# Substitutions in a minibinder against ribosomal protein uS19

A tyrosine on one helix of the target, small ribosomal subunit protein uS19, lay against two aromatic side chains of a 73-residue minibinder. The site around it combined hydrophobic side chains, charged residues and accessible backbone.

Target sequence: MPEFMIRGYTLDQLKSMSIEEFAQKVADSRTRRTLLRRLKIGFPPEWENFYRKCYLQLQGKYKKTIKTHAREIIILPSIVGAKVGVYNGKEFVEFEIKPEMIGRRLGEFVHTTKKVQHSAPGIGASKSSKFMKAKK

Starting binder sequence: SRELARLFRELAREVRRKGLRMSEKEIRRAAARIFRQYLFAGVYAAEILIGYVRNPRKSPRELLEAFRRAVRQ

In silico complex, binder last:
Amino acid sequence: MPEFMIRGYTLDQLKSMSIEEFAQKVADSRTRRTLLRRLKIGFPPEWENFYRKCYLQLQGKYKKTIKTHAREIIILPSIVGAKVGVYNGKEFVEFEIKPEMIGRRLGEFVHTTKKVQHSAPGIGASKSSKFMKAKK
Amino acid sequence: SRELARLFRELAREVRRKGLRMSEKEIRRAAARIFRQYLFAGVYAAEILIGYVRNPRKSPRELLEAFRRAVRQ
């Protein structure tokens, strides 16, 4: 019943924004930086295919859950309502994209079932001794 | 939507200039370049023009109207 809004924008307003406008006016600084970079260099084909299928599904032209391994895909307003499946290391976790998810990454909504393979060196391993390669 | 119509016409012009010989891949790449600010609109524009190249029955006006209807959602 409450009208969904982010930073004073309704869902309809969010859906009508260009990607740059969304990045500038709504996204947090990290997401904004990523989107602006992608606008310069192009989006990965995996992202484009995912968005295309979401768009077609929302129009009733694609009936299957849209599955992807790309956990880093940013949730844009235009795909809200799509039913998707995101790989968690073992299986595809299926969910519907909700308005509250806008601006976040797909991987935030699935738990990984694998232990970290590249090590979890403790929080300080890369921070406290990072500069062993000397300043350039 | 005036900007979206302009971008669609630009893509359609490129397809026509190539004599309806653009491959699906070429159309998608051109759409991604032209519609970078409106990614999903570009994806839909490519699908419409891929269909047109395969079966060129629609007029330019009909193609633009199909595009406008699609992006209204």
């Amino acid at each position: 019943m409450p009208e969904f809004m982010i930073r004073g924008y309704t869902l309809d307003q969010l859906k009508s924004m260009s990607i740059e406008e969304f990045a500038q006016k709504v996204a947090d600084s990290r997401t904004r930086r990523t989107l602006l970079r992608r606008l310069k260099i192009g989006f990965p084909p995996e992202w484009e295919n995912f968005y295309r299928k979401c768009y077609l599904q929302l129009q009733g032209k694609y009936k299957k859950t849209i599955k992807t391994h790309a956990r880093e895909i940013i949730i844009l307003p235009s795909i809200v309502g799509a039913k998707v499946g995101v790989y968690n290391g073992k299986e595809f976790v299926e969910f519907e994209i909700k308005p509250e998810m806008i601006g976040r990454r797909l991987g935030e909504f699935v738990h990984t079932t694998k232990k970290v393979q590249h090590s979890a060196p403790g929080i300080g391993a890369s921070k406290s001794s990072k500069f062993m390669k000397a300043k350039k | 939507s005036r900007e979206l119509a302009r971008l669609f016409r630009e893509l359609a012009r490129e397809v026509r200039r190539k004599g309806l010989r653009m491959s699906e891949k070429e159309i998608r790449r051109a759409a991604a370049r032209i519609f970078r600010q409106y990614l999903f609109a570009g994806v839909y524009a490519a699908e419409i023009l891929i269909g047109y190249v395969r079966n060129p029955r629609k007029s330019p006006r009909e193609l633009l109207e199909a595009f406008r209807r699609a992006v209204r959602q």

All structures and binding outcomes here were computed, and none was measured.

The binder's second helix brought Arg28 near the target, the following loop presented Arg36, Gln37 and Tyr38, and the third helix supplied Leu39, Phe40, Val43 and Tyr44. Every substitution was in the binder, and each variant was compared with its parent, the best design up to that point.

## Arginine 28 to methionine

Binder Arg28 sat close to target Arg52, placing two positive charges together. With methionine there, the variant ranked worse. It could not be placed reliably on the target, so removing the apparent repulsion was evidently not enough.

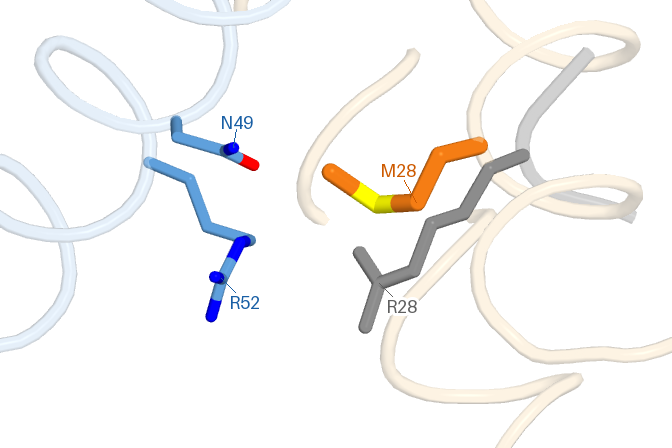
Arginine 28 to methionine near target Asn49 and Arg52, with the old side chain gray, the new one orange and target residues blue. Throughout, dashed lines are the polar contacts of just the one model drawn; the discussion ignores those that don't recur across predictions.

## Arginine 28 to glutamine

Glutamine offered target Arg52 a neutral but polar neighbour in place of the same arginine. Predicted affinity fell. The binding geometry was again uncertain, leaving no contacts to explain the loss.

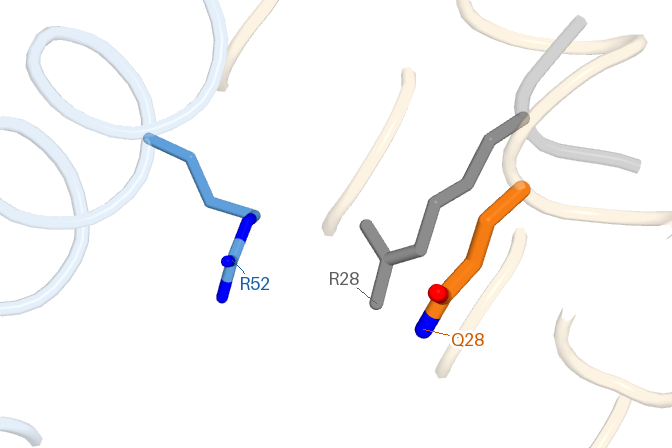
Arginine 28 to glutamine beside target Arg52, with the variant laid onto the parent's pose.

## Arginine 36 to serine

In the binder's loop, Arg36 hydrogen-bonded to the backbone of target Leu39 and Lys40 and rested against that leucine. Shortening it to serine was predicted to impair binding. No convincing complex emerged, perhaps because serine could not span the distance to that backbone.

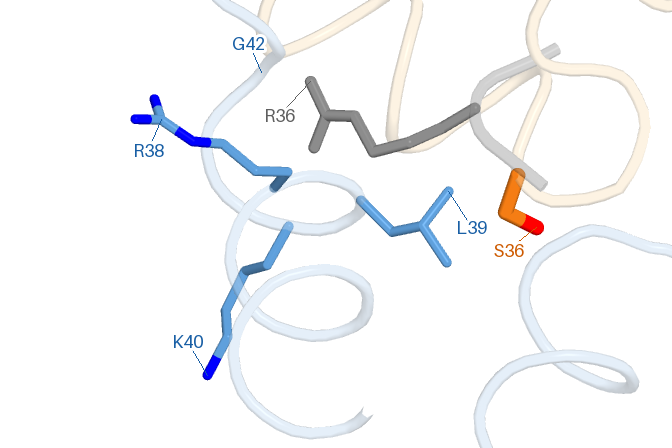
Arginine 36 to serine, with target Arg38, Leu39, Lys40 and Gly42.

## Glutamine 37 to tyrosine

Binder Gln37, next along the loop, made a main-chain hydrogen bond with target Ile19, bonded to both the backbone and side chain of Glu20, and touched target Leu39. The tyrosine variant ranked worse and had no dependable placement. A rigid ring was probably too bulky so near the target's main chain.

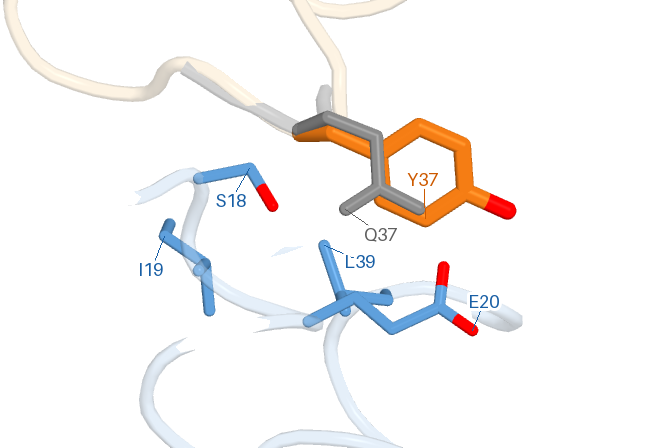
Glutamine 37 to tyrosine, superposed on the parent's pose, with target Ser18, Ile19, Glu20 and Leu39.

## Glutamine 37 to aspartate

Aspartate put a shorter, charged side chain where Gln37 had bonded to target Ile19 and Glu20. Predicted affinity dropped, and the model did not settle on a pose. Repulsion from the Glu20 carboxylate was a plausible cause.

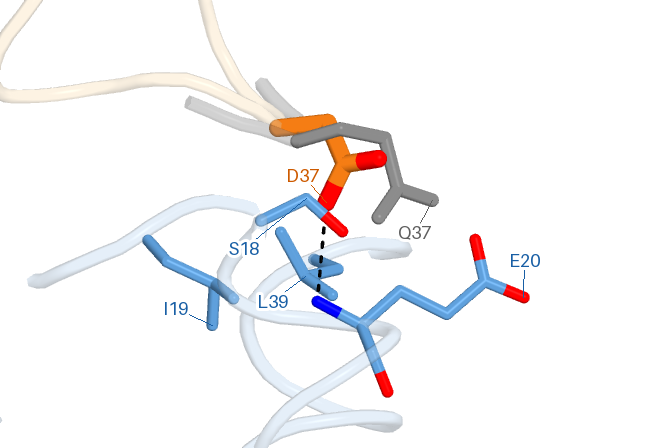
Glutamine 37 to aspartate beside target Ser18, Ile19, Glu20 and Leu39.

## Arginine 36 to asparagine

Asparagine replaced the binder arginine that reached the backbone of target Leu39 and Lys40. This variant ranked below the parent, with its position unresolved. Although an amide can donate hydrogen bonds, it probably lacked the reach or charge that suited arginine to backbone carbonyls.

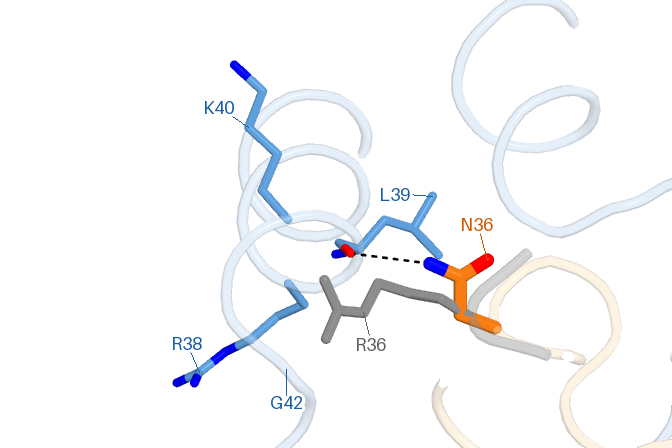
Arginine 36 to asparagine, with target Arg38, Leu39, Lys40 and Gly42.

## Glutamine 37 to asparagine and tyrosine 44 to methionine

One substitution shortened the loop amide beside target Ile19 and Glu20. The other put methionine in place of third-helix Tyr44, which had lain against target Tyr55 and Gln59 and hydrogen-bonded to the latter. Predicted affinity rose sharply, and both were carried forward in the new parent.

Asn37 kept the main-chain bond and the contact with target Leu39. It gave up the Glu20 side chain and now bonded to the backbone of both Ile19 and Glu20. Met44 touched only Gln59, while binder Arg36 gained contact with target Phe43. Asparagine may have capped the free backbone NH groups at the start of the target helix, but this variant could not separate the two substitutions.

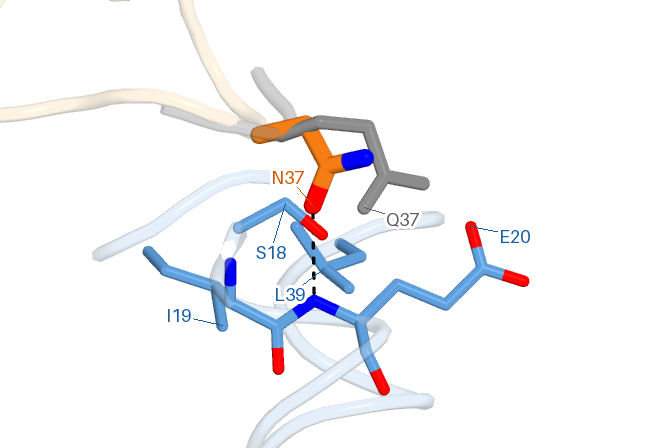
Glutamine 37 to asparagine, with target Ser18, Ile19, Glu20 and Leu39.

## Asparagine 37 to aspartate

Aspartate preserved the shape of Asn37, which held the backbone of target Ile19 and Glu20, while adding a negative charge. The variant ranked far worse and gave no reliable complex. Aspartate usually caps helices well, so the likely difficulty was its charge beside Glu20.

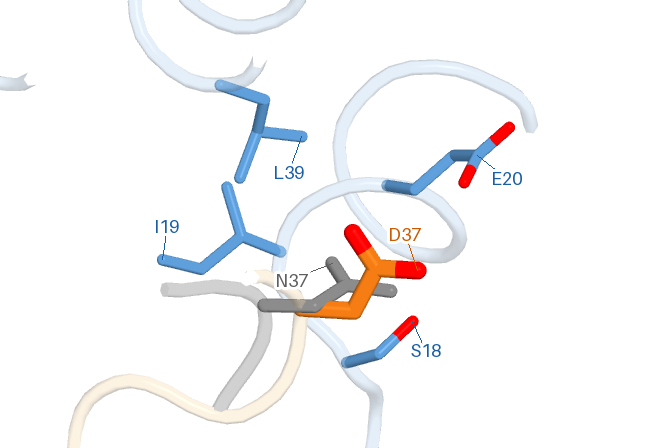
Asparagine 37 to aspartate near target Ser18, Ile19, Glu20 and Leu39.

## Phenylalanine 40 to leucine and methionine 44 to leucine

On the parent's third helix, Phe40 touched target Tyr55 and Met44 touched Gln59. Making both leucine was predicted to impair binding. Leu40 reached target Tyr51, Tyr55 and Ser78, and Leu44 exchanged Gln59 for Tyr55. The broader contact did not explain the loss, and neither substitution could be blamed from this variant alone.

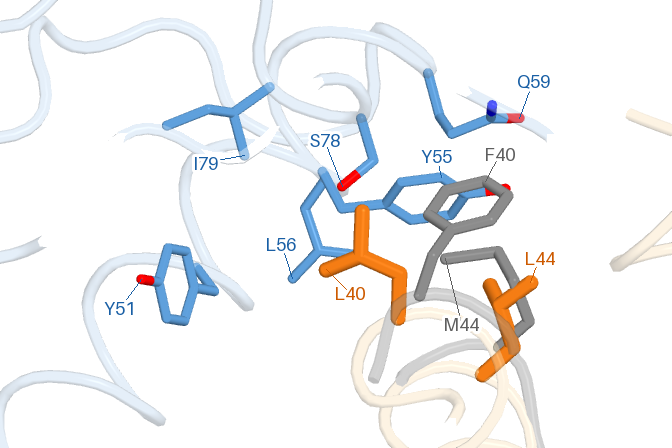
Phenylalanine 40 to leucine and methionine 44 to leucine, with target Tyr51, Tyr55, Leu56, Gln59, Ser78 and Ile79.

## Asparagine 37 to valine

Valine put a branched hydrocarbon where Asn37 had touched target Leu39 and bonded to the backbone of Ile19 and Glu20. Predicted affinity fell heavily, and the binder's placement became uncertain. A valine side chain cannot accept hydrogen bonds, so it probably left the target helix uncapped.

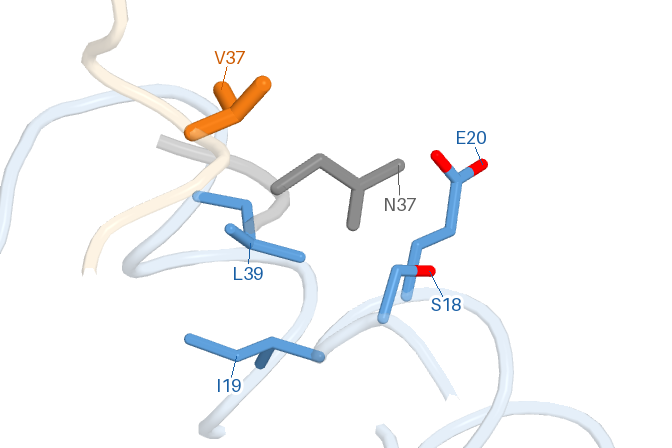
Asparagine 37 to valine, with target Ser18, Ile19, Glu20 and Leu39.

## Phenylalanine 40 to leucine

Here only Phe40, the ring against target Tyr55, became leucine. This variant ranked far below the parent. Leu40 again met target Tyr51, Tyr55 and Ser78, and binder Met44 picked up Tyr55. A branched hydrocarbon may have fitted this surface poorly despite touching more residues. Since the double variant lost less, Leu44 appeared to have softened the penalty.

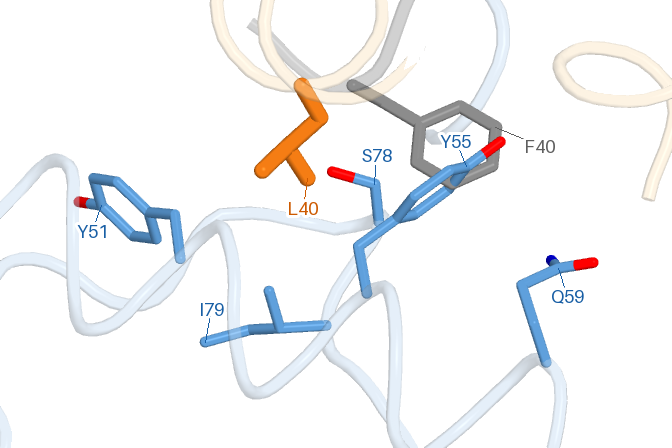
Phenylalanine 40 to leucine, with target Tyr51, Tyr55, Gln59, Ser78 and Ile79.

## Arginine 36 to methionine and leucine 39 to asparagine

Methionine replaced Arg36, which held the backbone of target Leu39 and Lys40 and touched Gly42 and Phe43. Asparagine replaced the binder's own Leu39, which sat among target Ile19, Phe43, Tyr51 and Tyr55. Together they were predicted to impair binding severely, and no trustworthy pose remained. Losing the arginine's hydrogen bonds, pushing an amide into a hydrophobic pocket, or both could have been responsible.

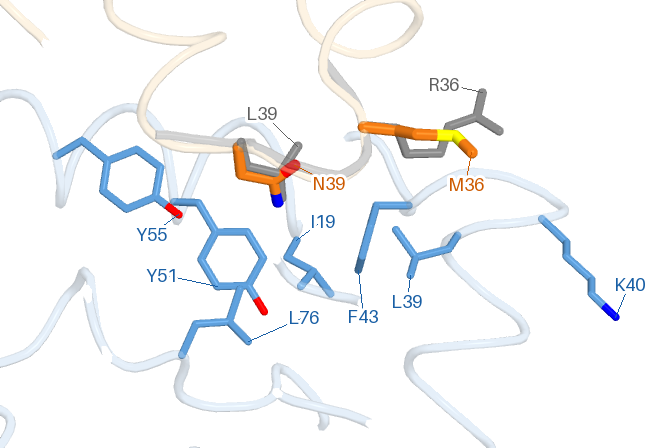
Arginine 36 to methionine and leucine 39 to asparagine, overlaid on the parent's pose, with target Ile19, Leu39, Lys40, Phe43, Tyr51, Tyr55 and Leu76.

## Phenylalanine 40 to glutamine

A flexible amide took the place of the Phe40 ring against target Tyr55. The variant ranked better and became the parent. Gln40 still lay against Tyr55 and made no new hydrogen bond, so the contacts did not explain the gain. The position may have been partly exposed, suiting a side chain that could pack along its stem and leave a polar tip in water.

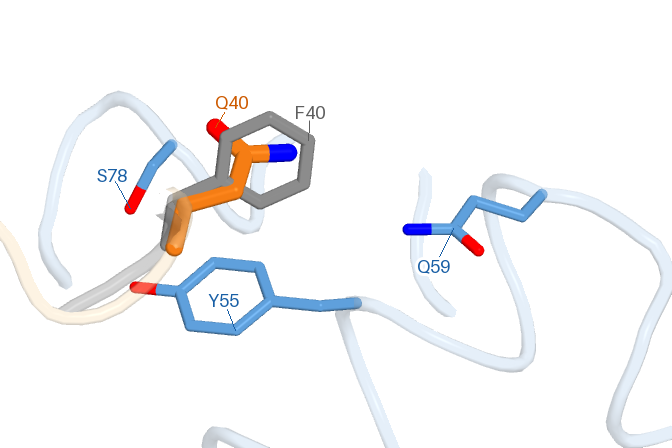
Phenylalanine 40 to glutamine, with target Tyr55, Gln59 and Ser78.

## Leucine 7 to lysine and asparagine 37 to glutamine

Leu7, on the binder's first helix, had no consistent target contact and became lysine. Asn37, on the backbone of target Ile19 and Glu20, returned to glutamine. Predicted affinity fell.

Lys7 likewise found no lasting partner. Gln37 touched target Ser18, Glu20 and Leu39 and regained the bond to the Glu20 side chain, but its amide no longer bonded to the Ile19 backbone. Less complete capping was a plausible cause, although the two substitutions were not separated here.

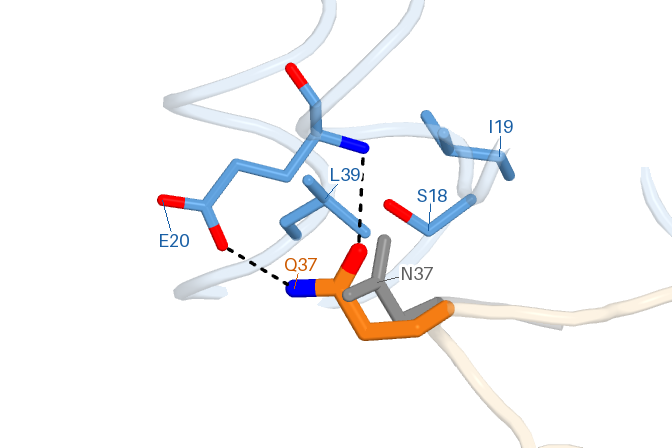
Asparagine 37 to glutamine in the double variant, with target Ser18, Ile19, Glu20 and Leu39.

## Leucine 39 to methionine

Binder Leu39, in the pocket formed by target Ile19, Phe43, Tyr51 and Tyr55, became methionine. Predicted affinity was essentially unchanged, and the parent kept leucine. Methionine touched the same residues, suggesting that the pocket accepted another hydrophobic side chain of similar size.

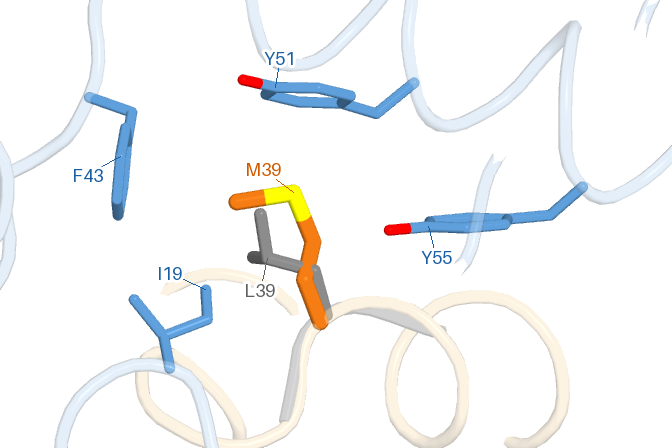
Leucine 39 to methionine among target Ile19, Phe43, Tyr51 and Tyr55.

## Asparagine 37 to serine

Serine, another common helix cap, replaced the asparagine that bonded to target Ile19 and Glu20 and leaned on target Leu39. The variant ranked far worse. Ser37 kept the backbone bonds and added a hydrogen bond to target Ser18, but lost target Leu39, while binder Arg36 and Leu39 both lost target Phe43. Capping alone therefore seemed insufficient, and asparagine's bulk may also have helped to seat the loop.

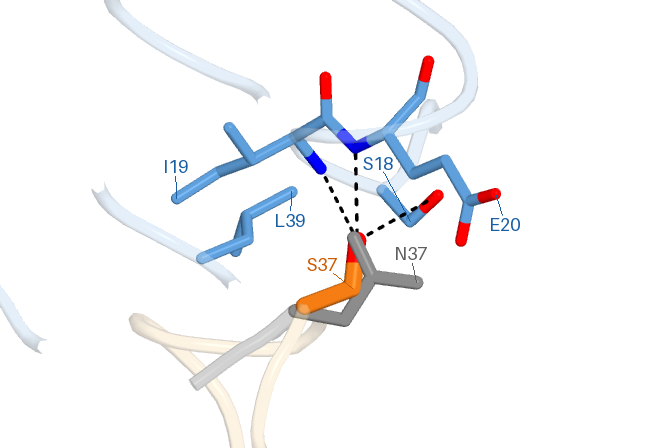
Asparagine 37 to serine, with target Ser18, Ile19, Glu20 and Leu39.

## Asparagine 37 to glutamine

This time the only change lengthened Asn37, on the backbone of target Ile19 and Glu20, by one methylene. Predicted affinity fell steeply. The Gln37 amide again traded the Ile19 backbone for the Glu20 side chain, and binder Arg36 lost its bond to the backbone of target Lys40. The extra length probably displaced the loop. This isolated a preference for asparagine and suggested that it had contributed to the earlier gain. The contacts did not clearly show why the variant with Lys7 lost less.

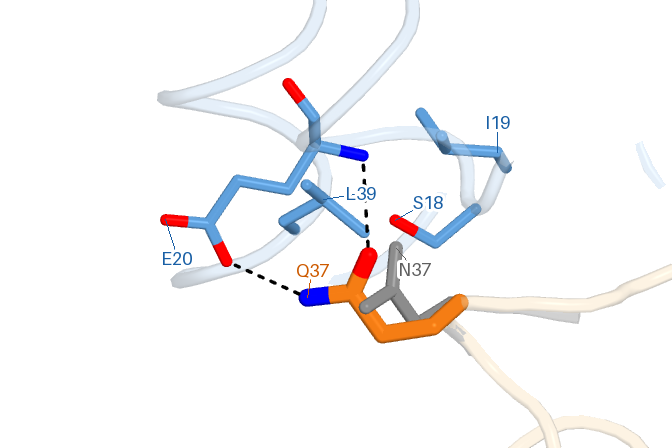
Asparagine 37 to glutamine alone, with target Ser18, Ile19, Glu20 and Leu39.

## Arginine 36 to phenylalanine

An aromatic ring replaced Arg36, which bonded to the backbone of target Leu39 and Lys40 and lay along Gly42 and Phe43. The substitution was predicted to impair binding. Phe36 only grazed target Ile19, Leu39 and Phe43, and binder Asn37 lost target Leu39, though Gln40 gained target Ser78. Hydrophobic bulk apparently could not replace the backbone hydrogen bonds.

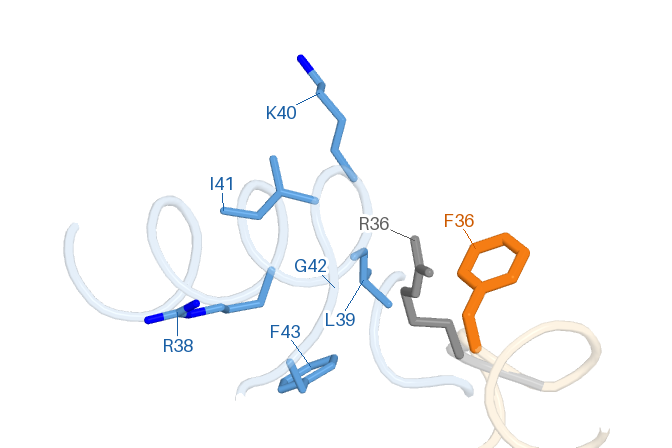
Arginine 36 to phenylalanine, with target Arg38, Leu39, Lys40, Ile41, Gly42 and Phe43.

## Arginine 28 to tyrosine

In this parent, Arg28 rested directly against target Arg52, charge beside like charge. With tyrosine there, predicted affinity rose, and the substitution was kept. Tyr28 stayed against Arg52, binder Gln40 reached target Ser78, and binder Glu47 formed a salt bridge with target Lys61.

The ring may have replaced repulsion with a cation–π interaction. Methionine and glutamine had also removed the charge yet ranked worse, which pointed to the ring itself, although both were tried in an earlier parent.

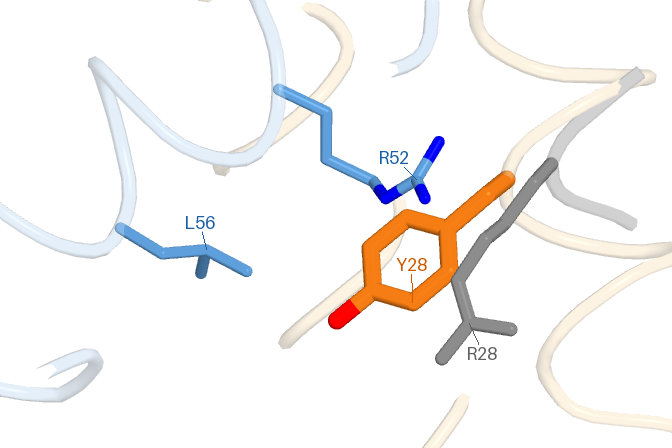
Arginine 28 to tyrosine, with target Arg52 and Leu56.

## The final design and what the target favored

The Tyr28 variant was the best overall and ranked far better than the start, with a confidently modelled interface. It carried arginine 28 to tyrosine, glutamine 37 to asparagine, phenylalanine 40 to glutamine and tyrosine 44 to methionine.

Final binder sequence: SRELARLFRELAREVRRKGLRMSEKEIYRAAARIFRNYLQAGVMAAEILIGYVRNPRKSPRELLEAFRRAVRQ

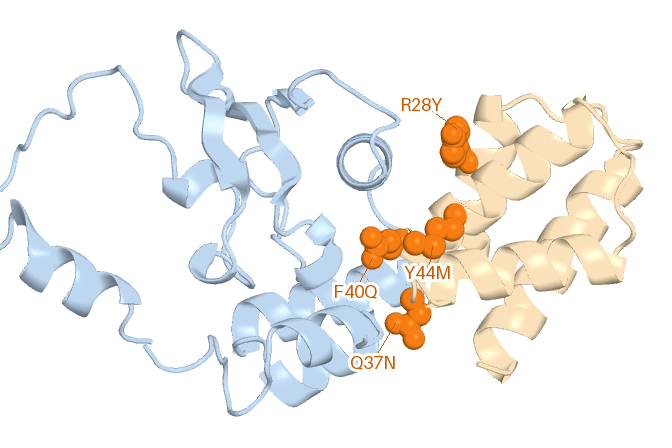
The final complex, with the target pale blue, the binder pale orange and the substituted side chains as orange spheres.

The predictions favored a binder loop that gripped the target's backbone. Position 37 called for asparagine, which capped target Ile19 and Glu20 while touching target Leu39. Longer, smaller, acidic and hydrophobic alternatives all ranked worse. Position 36 called for arginine, reaching the backbone of target Leu39 and Lys40, over short polar or aromatic side chains.

Binder position 39 suited leucine or methionine in the pocket of target Ile19, Phe43, Tyr51 and Tyr55. Beside Tyr55, position 40 favored glutamine over phenylalanine, and leucine was best avoided. At position 28, tyrosine was preferred to a like charge against target Arg52. The contribution of Met44 was never isolated, nor were the modelled salt bridges from binder Arg29 to target Glu48 and from binder Glu47 to target Lys61. Above all, the predictions argued against disturbing Arg36 or Asn37, even for a substitution that added contacts.